# Reading a nanobody interface on a KilAC domain protein

The target is a phage antirepressor KilAC domain-containing protein from Pseudomonadota, and the sequence used may be just one domain of it.

Target sequence: FVDRYCTASGSMSFRQVAKLLKAKEPDLRLFLLENDIMYRLGGTMTPRHQHIDAGRFEVKTGTSVTSNHAFSQARFTAKGVRWIGGLWAEHISRGQVA

The binder is a 120-residue nanobody (VHH), with loops CDR1, CDR2 and CDR3.

Starting design: QVQLQESGGGSVQAGGSLRLSCVASGSTSSIKIMDWYRQAPGKQRELVAGILNTGFIVYGDFVKGRFTISRDNAKNTVYLQMDSLKPEDTAVYYCAADRLSLRSPSPEYWGHGTQVTVSS

Backbone model:
């Protein structure tokens, strides 16, 4: 039971969400891309604008201290984790039948 | 066609406890997740907790272990046990349900809300 909770403290990275859902990262990535939830922009996983507007993602920006380059990284909100976690659970359920 | 009915709201002193209930009726077999949200006056509605039909649970950051979501599938009922209540928890609490369609608003279904008031 304890292993099936999360507290969505602030925003979570893709790797954190994959770990939470016990999903292989390539499978979860493909799921997000195939369902047009996210897309690749210059190699970077980027959420579709409507999902940012719905409060499912935040975009974290900054400058890397070591490289001094600007970066933009999507973070999953609690609302996003709730939504994606549910869609993922349904996806796995259908895949186990097929 | 899902209808949601909240109960268990009311007034309580700080440090007290309340248990909210939400009964789902109608086409409930397609519901994948049930949630509690809250909205204080002048503030945005925020996720308190969600529980999937698989048993996966999400809590909002502010919960910090004080609230527990659970469900009774036989009764199509979700509960929110609220302990160590603070005046900041005063809000209207909404039950919500979702079939998790990519095309539908999420959450799709909302209850009417139940008032929780926590006094000092």
């Amino acid at each position: 039971f304890v292993d099936r909770y999360c507290t969505a403290s602030g925003s979570m990275s893709f790797r954190q969400v994959a770990k939470l859902l016990k999903a292989k990262e390539p499978d979860l990535r493909l799921f997000l891309l195939e369902n047009d939830i996210m897309y690749r922009l210059g190699g970077t996983m980027t959420p579709r604008h409507q999902h940012i507007d719905a409060g499912r993602f935040e975009v974290k920006t900054g400058t890397s201290v070591t490289s001094n380059h600007a970066f933009s990284q999507a973070r999953f909100t609690a609302k996003g984790v709730r939504w994606i976690g549910g869609l993922w659970a349904e996806h796995i359920s259908r895949g186990q039948v097929a | 066609q899902v209808q949601l009915q909240e109960s268990g709201g009311g007034s309580v002193q700080a440090g007290g406890s309340l248990r909210l209930s939400c009964v789902a009726s109608g086409s409930t077999s397609s519901i994948k997740i049930m949630d509690w949200y809250r909205q204080a006056p002048g503030k945005q509605r925020e996720l308190v907790a969600g529980i999937l039909n698989t048993g996966f649970i999400v809590y909002g950051d502010f919960v910090k272990g004080r609230f527990t979501i659970s469900r009774d599938n036989a009764k199509n009922t979700v509960y929110l046990q609220m302990d160590s209540l603070k005046p900041e928890d005063t809000a209207v609490y909404y039950c919500a349900a979702d079939r998790l369609s990519l095309r539908s608003p999420s959450p799709e279904y909302w209850g009417h809300g139940t008032q929780v008031t926590v006094s000092s």

The site on the target centers on helical residues between A78 and E90. Around them lie helical L20, L21 and N35, and loop residues including Y5 to G10, I37 and R56.

Every structure and outcome here is computed, and nothing said about binding has been measured. Numbering runs sequentially along each chain, without an antibody scheme. Swaps are always in the binder, and each mutant is compared with the parent, meaning the best design so far.

## I33Q, S106Q and P107Q

What do three glutamines across CDR1 and CDR3 do?

Prediction: The modelled interface deteriorates sharply. In the parent, binder I33 rests against target R82, S106 hydrogen-bonds to that arginine, and P107 grazes it. The mutant has no reliable placement. All three swaps alter the surroundings of one arginine, so their effects cannot be separated.

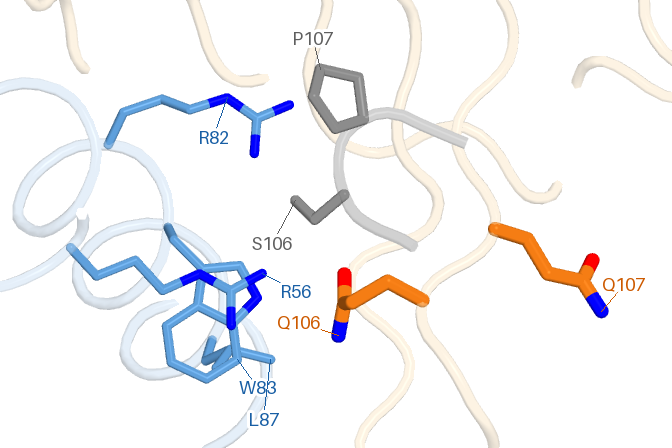
S106Q and P107Q overlaid on the parent's pose near target R56, R82, W83 and L87, with old side chains gray, new ones orange and target residues blue. Here and below, any dashes link polar atoms that lie close in one sampled model; the text goes by what most predictions agree on, which may be fewer bonds.

## L52N, T54R and F56Q

How does a more polar CDR2 fare?

Prediction: The effect is strongly negative. Binder L52 lies against target G86, F56 against target C6 and L21, and T54 has a backbone hydrogen bond to target R4. No dependable pose remains, perhaps because amides replace hydrophobic side chains facing a largely nonpolar surface.

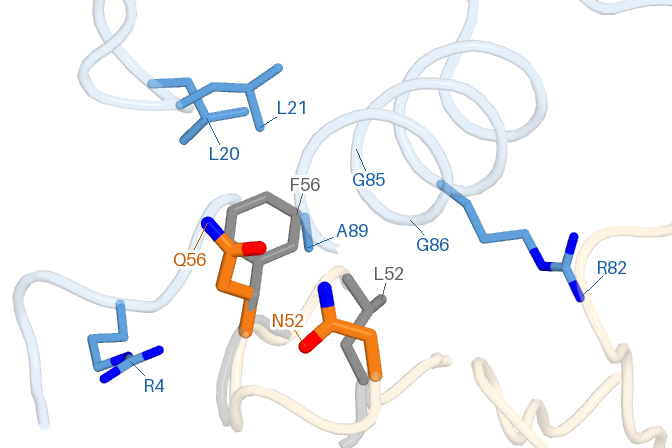
F56Q and L52N overlaid on the parent's pose near target R4, L20, L21 and G86.

## I33L and D35N

What follows from two similar-sized replacements in CDR1?

Prediction: A large deterioration of the modelled interface. Both parent residues touch target R82, and binder D35 forms a salt bridge with it. Asparagine keeps the shape but drops the charge. That may explain the uncertain docking, although I33L could also contribute.

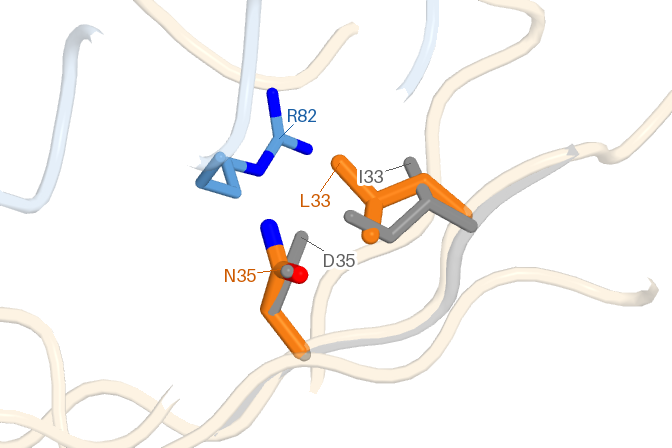
I33L and D35N overlaid on the parent's pose beside target R82.

## L52D, V58I and Y59W

How does CDR2 respond to an acid and two larger side chains?

Prediction: The modelled interface deteriorates greatly, leaving no trustworthy pose. Binder V58 sits against target C6 and R82, while Y59 touches target Y5 and pairs its backbone with target C6 and A8. Added bulk may disturb this arrangement, and D52 would bring a charge to target G86, which cannot balance it.

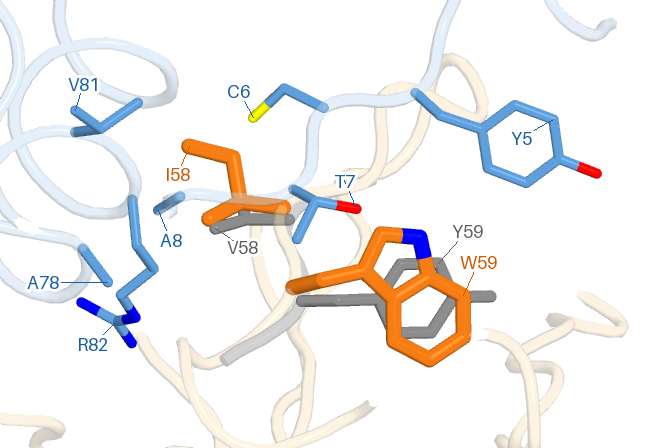
V58I and Y59W overlaid on the parent's pose near target Y5, C6, A8 and R82.

## D35V and L52F

What happens with valine in CDR1 and phenylalanine in CDR2?

Prediction: The effect is heavily negative, and the binder is no longer placed reliably. Valine cannot reproduce the salt bridge from binder D35 to target R82. Phenylalanine may also crowd the helix at target G86, where L52 rests. Either swap could be responsible.

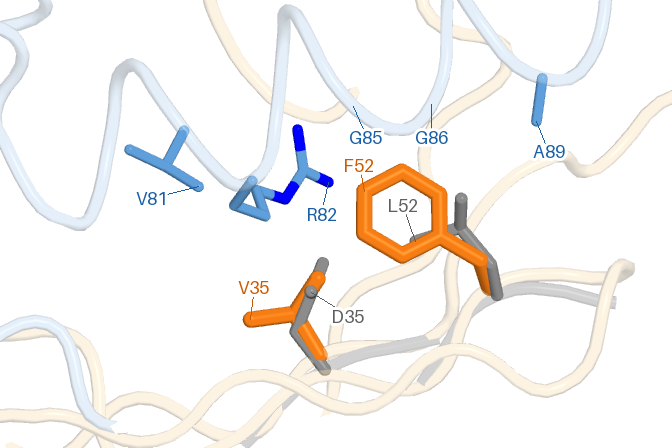
L52F and D35V overlaid on the parent's pose near target R82, G85 and G86.

## L100Y

What does a tyrosine do at this CDR3 position?

Prediction: This swap alone has a large negative effect. Binder L100 lies against target G86, where the absence of a side chain lets a neighbor approach the helix backbone. The mutant finds no convincing pose, suggesting that a long, rigid phenol suits this spot less well than leucine.

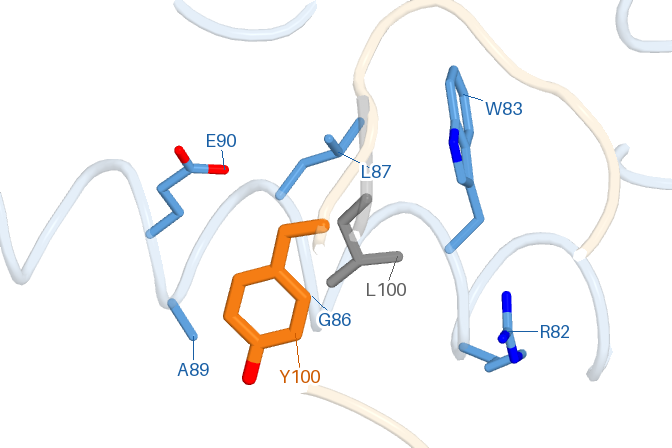
L100Y with target R82, W83, G86, L87, A89 and E90.

## T28I, I57K and E108D

What comes of one swap in each CDR?

Prediction: The modelled interface improves, and this mutant becomes the parent. Binder K57 gains a salt bridge to target D3. It keeps isoleucine's contact with target Y5 and backbone bond to target C6, but not the one to target R4. Binder S106 also loses its hydrogen bond to target R82.

Binder positions 28 and 108 make no consistent target contact before or after. The new charge pair is a plausible contributor, but it is not tested alone.

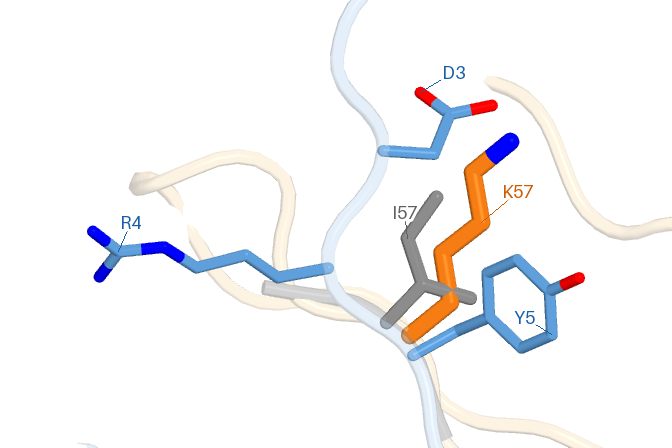
I57K with target D3, R4 and Y5.

## L52S, K57W and L102H

How do serine and tryptophan in CDR2 combine with histidine in CDR3?

Prediction: Their joint effect is strongly negative. In this parent, binder L52 covers target G85 and G86, and L102 meets target N35 and L87. Both become more polar, while W57 cannot form a salt bridge with target D3. The pose becomes unreliable, with no single cause identifiable.

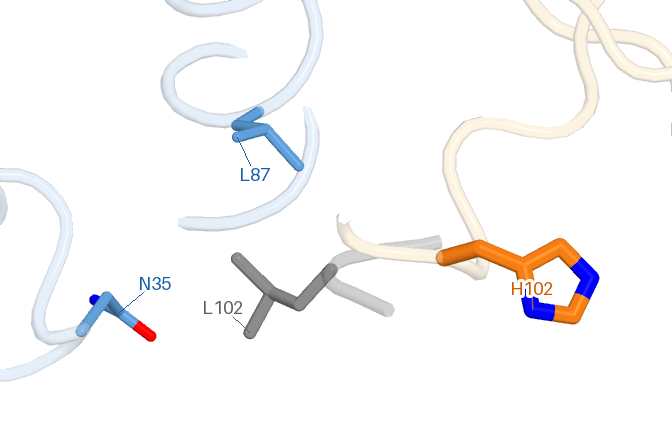
L102H overlaid on the parent's pose near target N35 and L87.

## I33T, T54V and L100F

What results from threonine, valine and phenylalanine across the three loops?

Prediction: The modelled interface deteriorates markedly, and its geometry becomes uncertain. Binder I33 touches target R82, T54 only brushes target A89, and L100 nestles among target W83, G86 and L87. Phenylalanine lacks tyrosine's hydroxyl, so ring shape may be the difficulty at 100, though the other swaps cloud that inference.

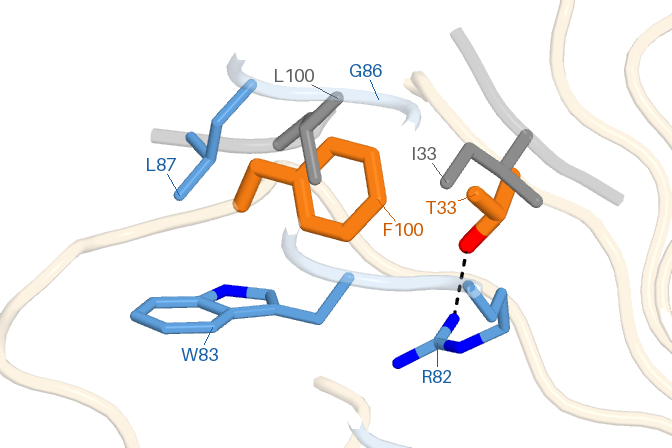
L100F and I33T with target R82, W83, G86 and L87.

## K57F

What does an aromatic ring do in place of this CDR2 lysine?

Prediction: The effect is negative. Binder K57 reaches target D3, Y5 and C6, whereas F57 keeps no consistent target contact. Nearby binder Y59 also loses its contact with target Y5. The ring appears to unsettle this stretch of the interface, beyond simply removing a charge.

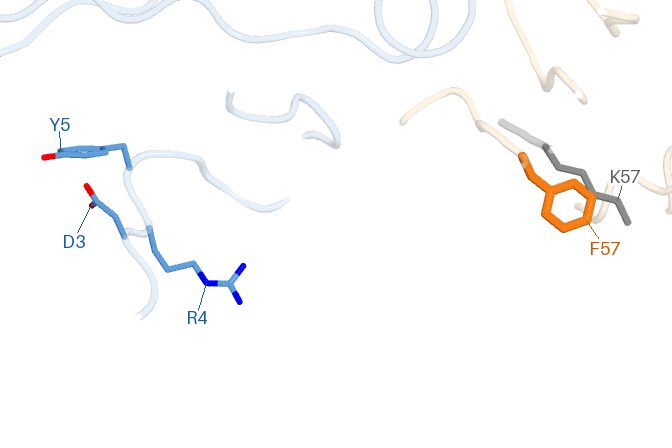
K57F with target D3, R4 and Y5.

## K32Y and S106T

How does the design take tyrosine in CDR1 and threonine in CDR3?

Prediction: The modelled interface deteriorates severely, with no credible docking. Binder K32 lies against target E90, and tyrosine removes the positive charge beside that acid. S106 only skims target R56, though a branched threonine might constrain the loop. Neither explanation is isolated.

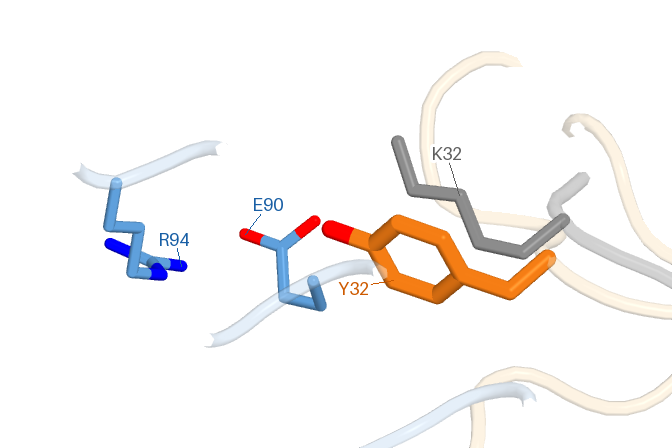
K32Y with target E90 and R94.

## L100K, L102R and S106E

What do three charges in CDR3 bring?

Prediction: A large negative effect. Binder L100 and L102 together cover target W83, G86, L87 and N35, while S106 is marginal, near target R56. The mutant has no dependable pose, plausibly because burying charges on this mostly nonpolar patch is costly.

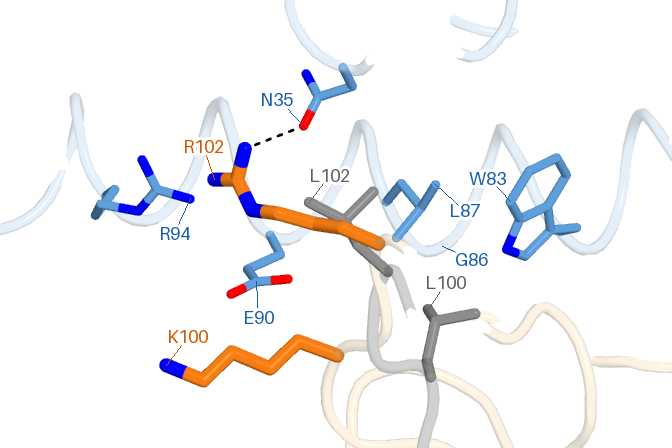
L102R and L100K with target N35, W83, G86, L87, E90 and R94.

## K32L, Y59F and L102S

What happens when a charge is removed and a hydroxyl shifts from CDR2 to CDR3?

Prediction: The modelled interface deteriorates substantially, and placement is unresolved. Binder F59 keeps the ring that meets target Y5, making it chemically the mildest swap. Losing lysine beside target E90, or leucine against target N35 and L87, seems the likelier cause.

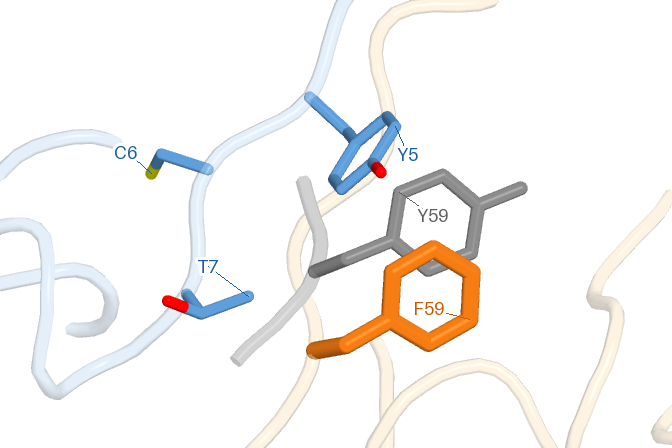
Y59F with target Y5, C6 and T7.

## L100K and S106V

How do lysine and valine fare together in CDR3?

Prediction: The effect is strongly negative, and no reliable pose emerges. Binder L102 is retained this time, but K100 again replaces the leucine against target W83, G86 and L87. That fits a preference for leucine at 100, although V106, replacing a serine near target R56, may contribute.

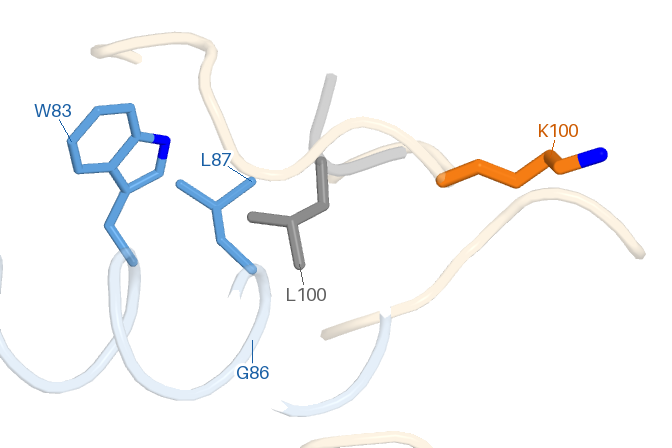
L100K overlaid on the parent's pose near target W83, G86 and L87.

## G55E, L102F and P107E

What follows from two glutamates and a phenylalanine in CDR2 and CDR3?

Prediction: The modelled interface deteriorates steeply. Binder G55 and P107 make only glancing contact with target R4 and R82, respectively. Acids might seem suited to those arginines, yet the pose becomes doubtful. Replacing glycine and proline may reshape the loops, and F102 may fit poorly against target N35 and L87.

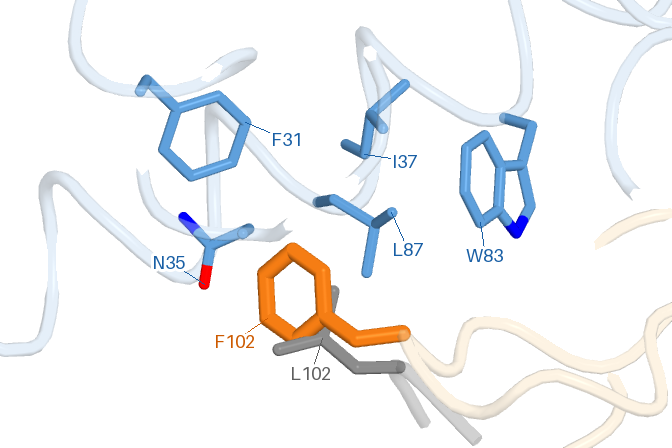
L102F with target F31, N35, I37, W83 and L87.

## S106G

What does removing this CDR3 side chain do?

Prediction: The effect is positive, and G106 is carried into the new parent. Serine and glycine both just brush target R56, so the contacts do not explain the gain. Glycine's greater backbone freedom may help the loop settle.

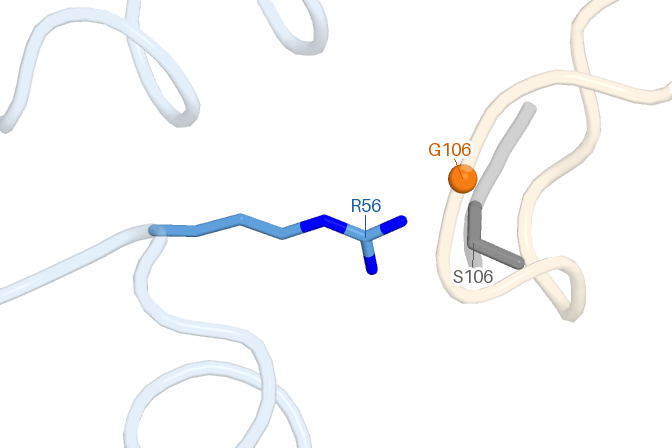
S106G beside target R56.

## I33M and L100Y

How does methionine in CDR1 pair with tyrosine in CDR3?

Prediction: The result is a large deterioration of the modelled interface, with no settled pose. Binder I33 flanks target R82, and L100 contacts target W83, G86 and L87. L100Y alone is strongly negative in the starting design, so it may be enough to explain this outcome.

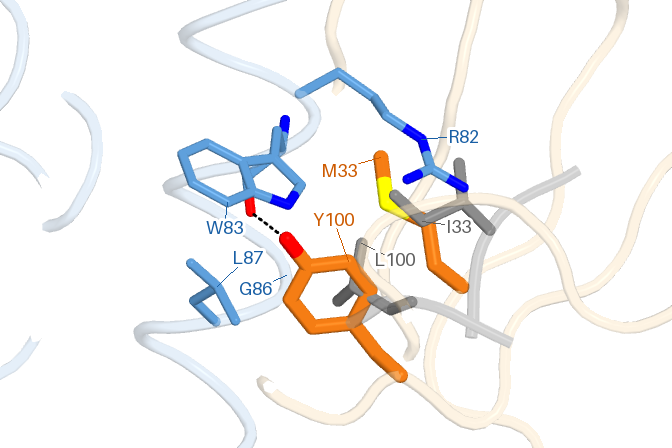
L100Y and I33M with target R82, W83, G86 and L87.

## K32T and S101E

What comes of removing a base from CDR1 and adding an acid to CDR3?

Prediction: The effect is strongly negative, though a pose survives. Binder T32 only grazes target G86 and E90, where K32 rests against E90. Binder S101 has a backbone hydrogen bond to target W83, which E101 merely brushes.

Binder L102 gains contact with target W83, but K57 loses its salt bridge to target D3. The added negative charge may be unwelcome near target E90, though neither swap is isolated.

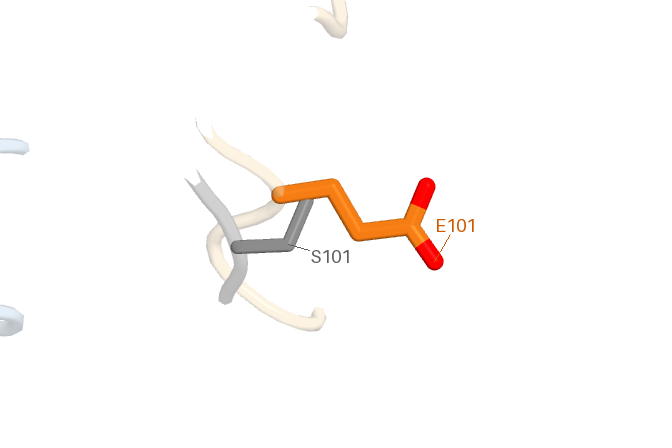
Close-up of S101E, with no target residue near enough to be drawn.

## F56L and K57I

What do two neighboring aliphatic residues do in CDR2?

Prediction: The modelled interface improves, and both swaps are kept. Binder F56 contacts target C6, L20, L21 and V81, whereas L56 settles against target Y5 and L20. I57, the starting residue, gives up the salt bridge to target D3 and lightly touches target Y5 and T7.

Binder L52 trades target G86 for R82, while V58 loses contact with target C6 and D61 with target S9. These changes do not readily explain the gain. CDR2 may sit more comfortably, and the bridge to target D3 is evidently dispensable here.

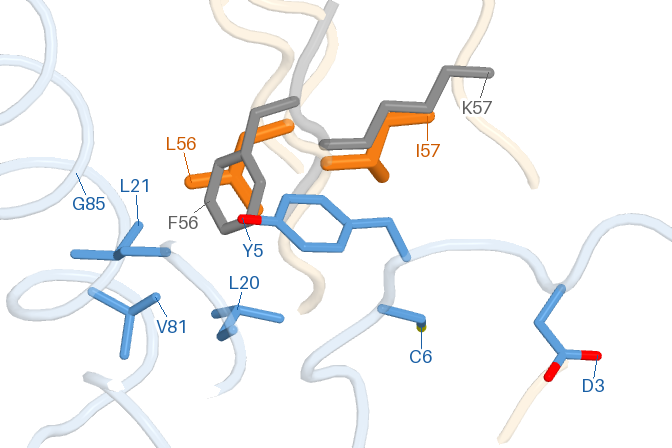
F56L and K57I with target D3, Y5, C6, L20, L21 and V81.

## The resulting design

The best design overall carries T28I, F56L, S106G and E108D, with position 57 back to isoleucine. Its modelled interface improves greatly on the start, although the prediction is only moderately confident.

Final sequence: QVQLQESGGGSVQAGGSLRLSCVASGSISSIKIMDWYRQAPGKQRELVAGILNTGLIVYGDFVKGRFTISRDNAKNTVYLQMDSLKPEDTAVYYCAADRLSLRSPGPDYWGHGTQVTVSS

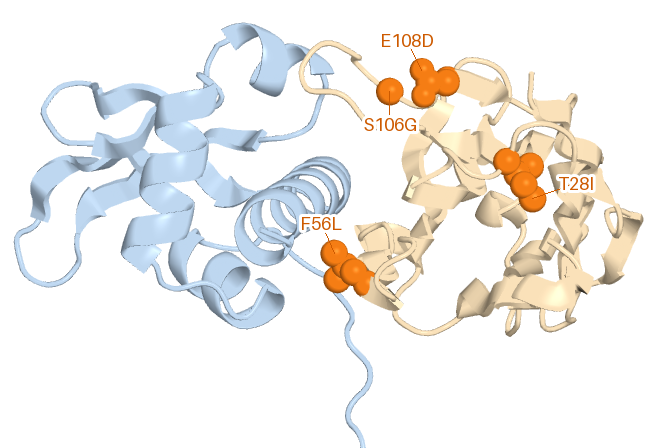
The whole final complex, with the target pale blue, the binder pale orange and side chains that differ from the start as orange spheres.

## What this target wants from a binder

The predictions favor surrounding target R82 with both charge and nonpolar surface. Binder D35 and D98 supply salt bridges, while I33, L47, L52 and V58 lie against the arginine. They also favor keeping binder K32 opposite target E90.

In CDR3, the predictions favor leucine at 100 against target W83, G86 and L87, and at 102 against target N35, I37 and L87. Binder S101 keeps a backbone hydrogen bond to target W83, and glycine is preferred over serine at 106. In CDR2, the favored combination is L56 and I57 beside target Y5, with Y59 against target C6.

The predictions argue against aromatic rings at binder 57 and 100, charged or polar replacements for the interface leucines, and losing the charge at 32 or 35. Only L100Y, K57F and S106G are tested singly, so the other preferences are more tentative.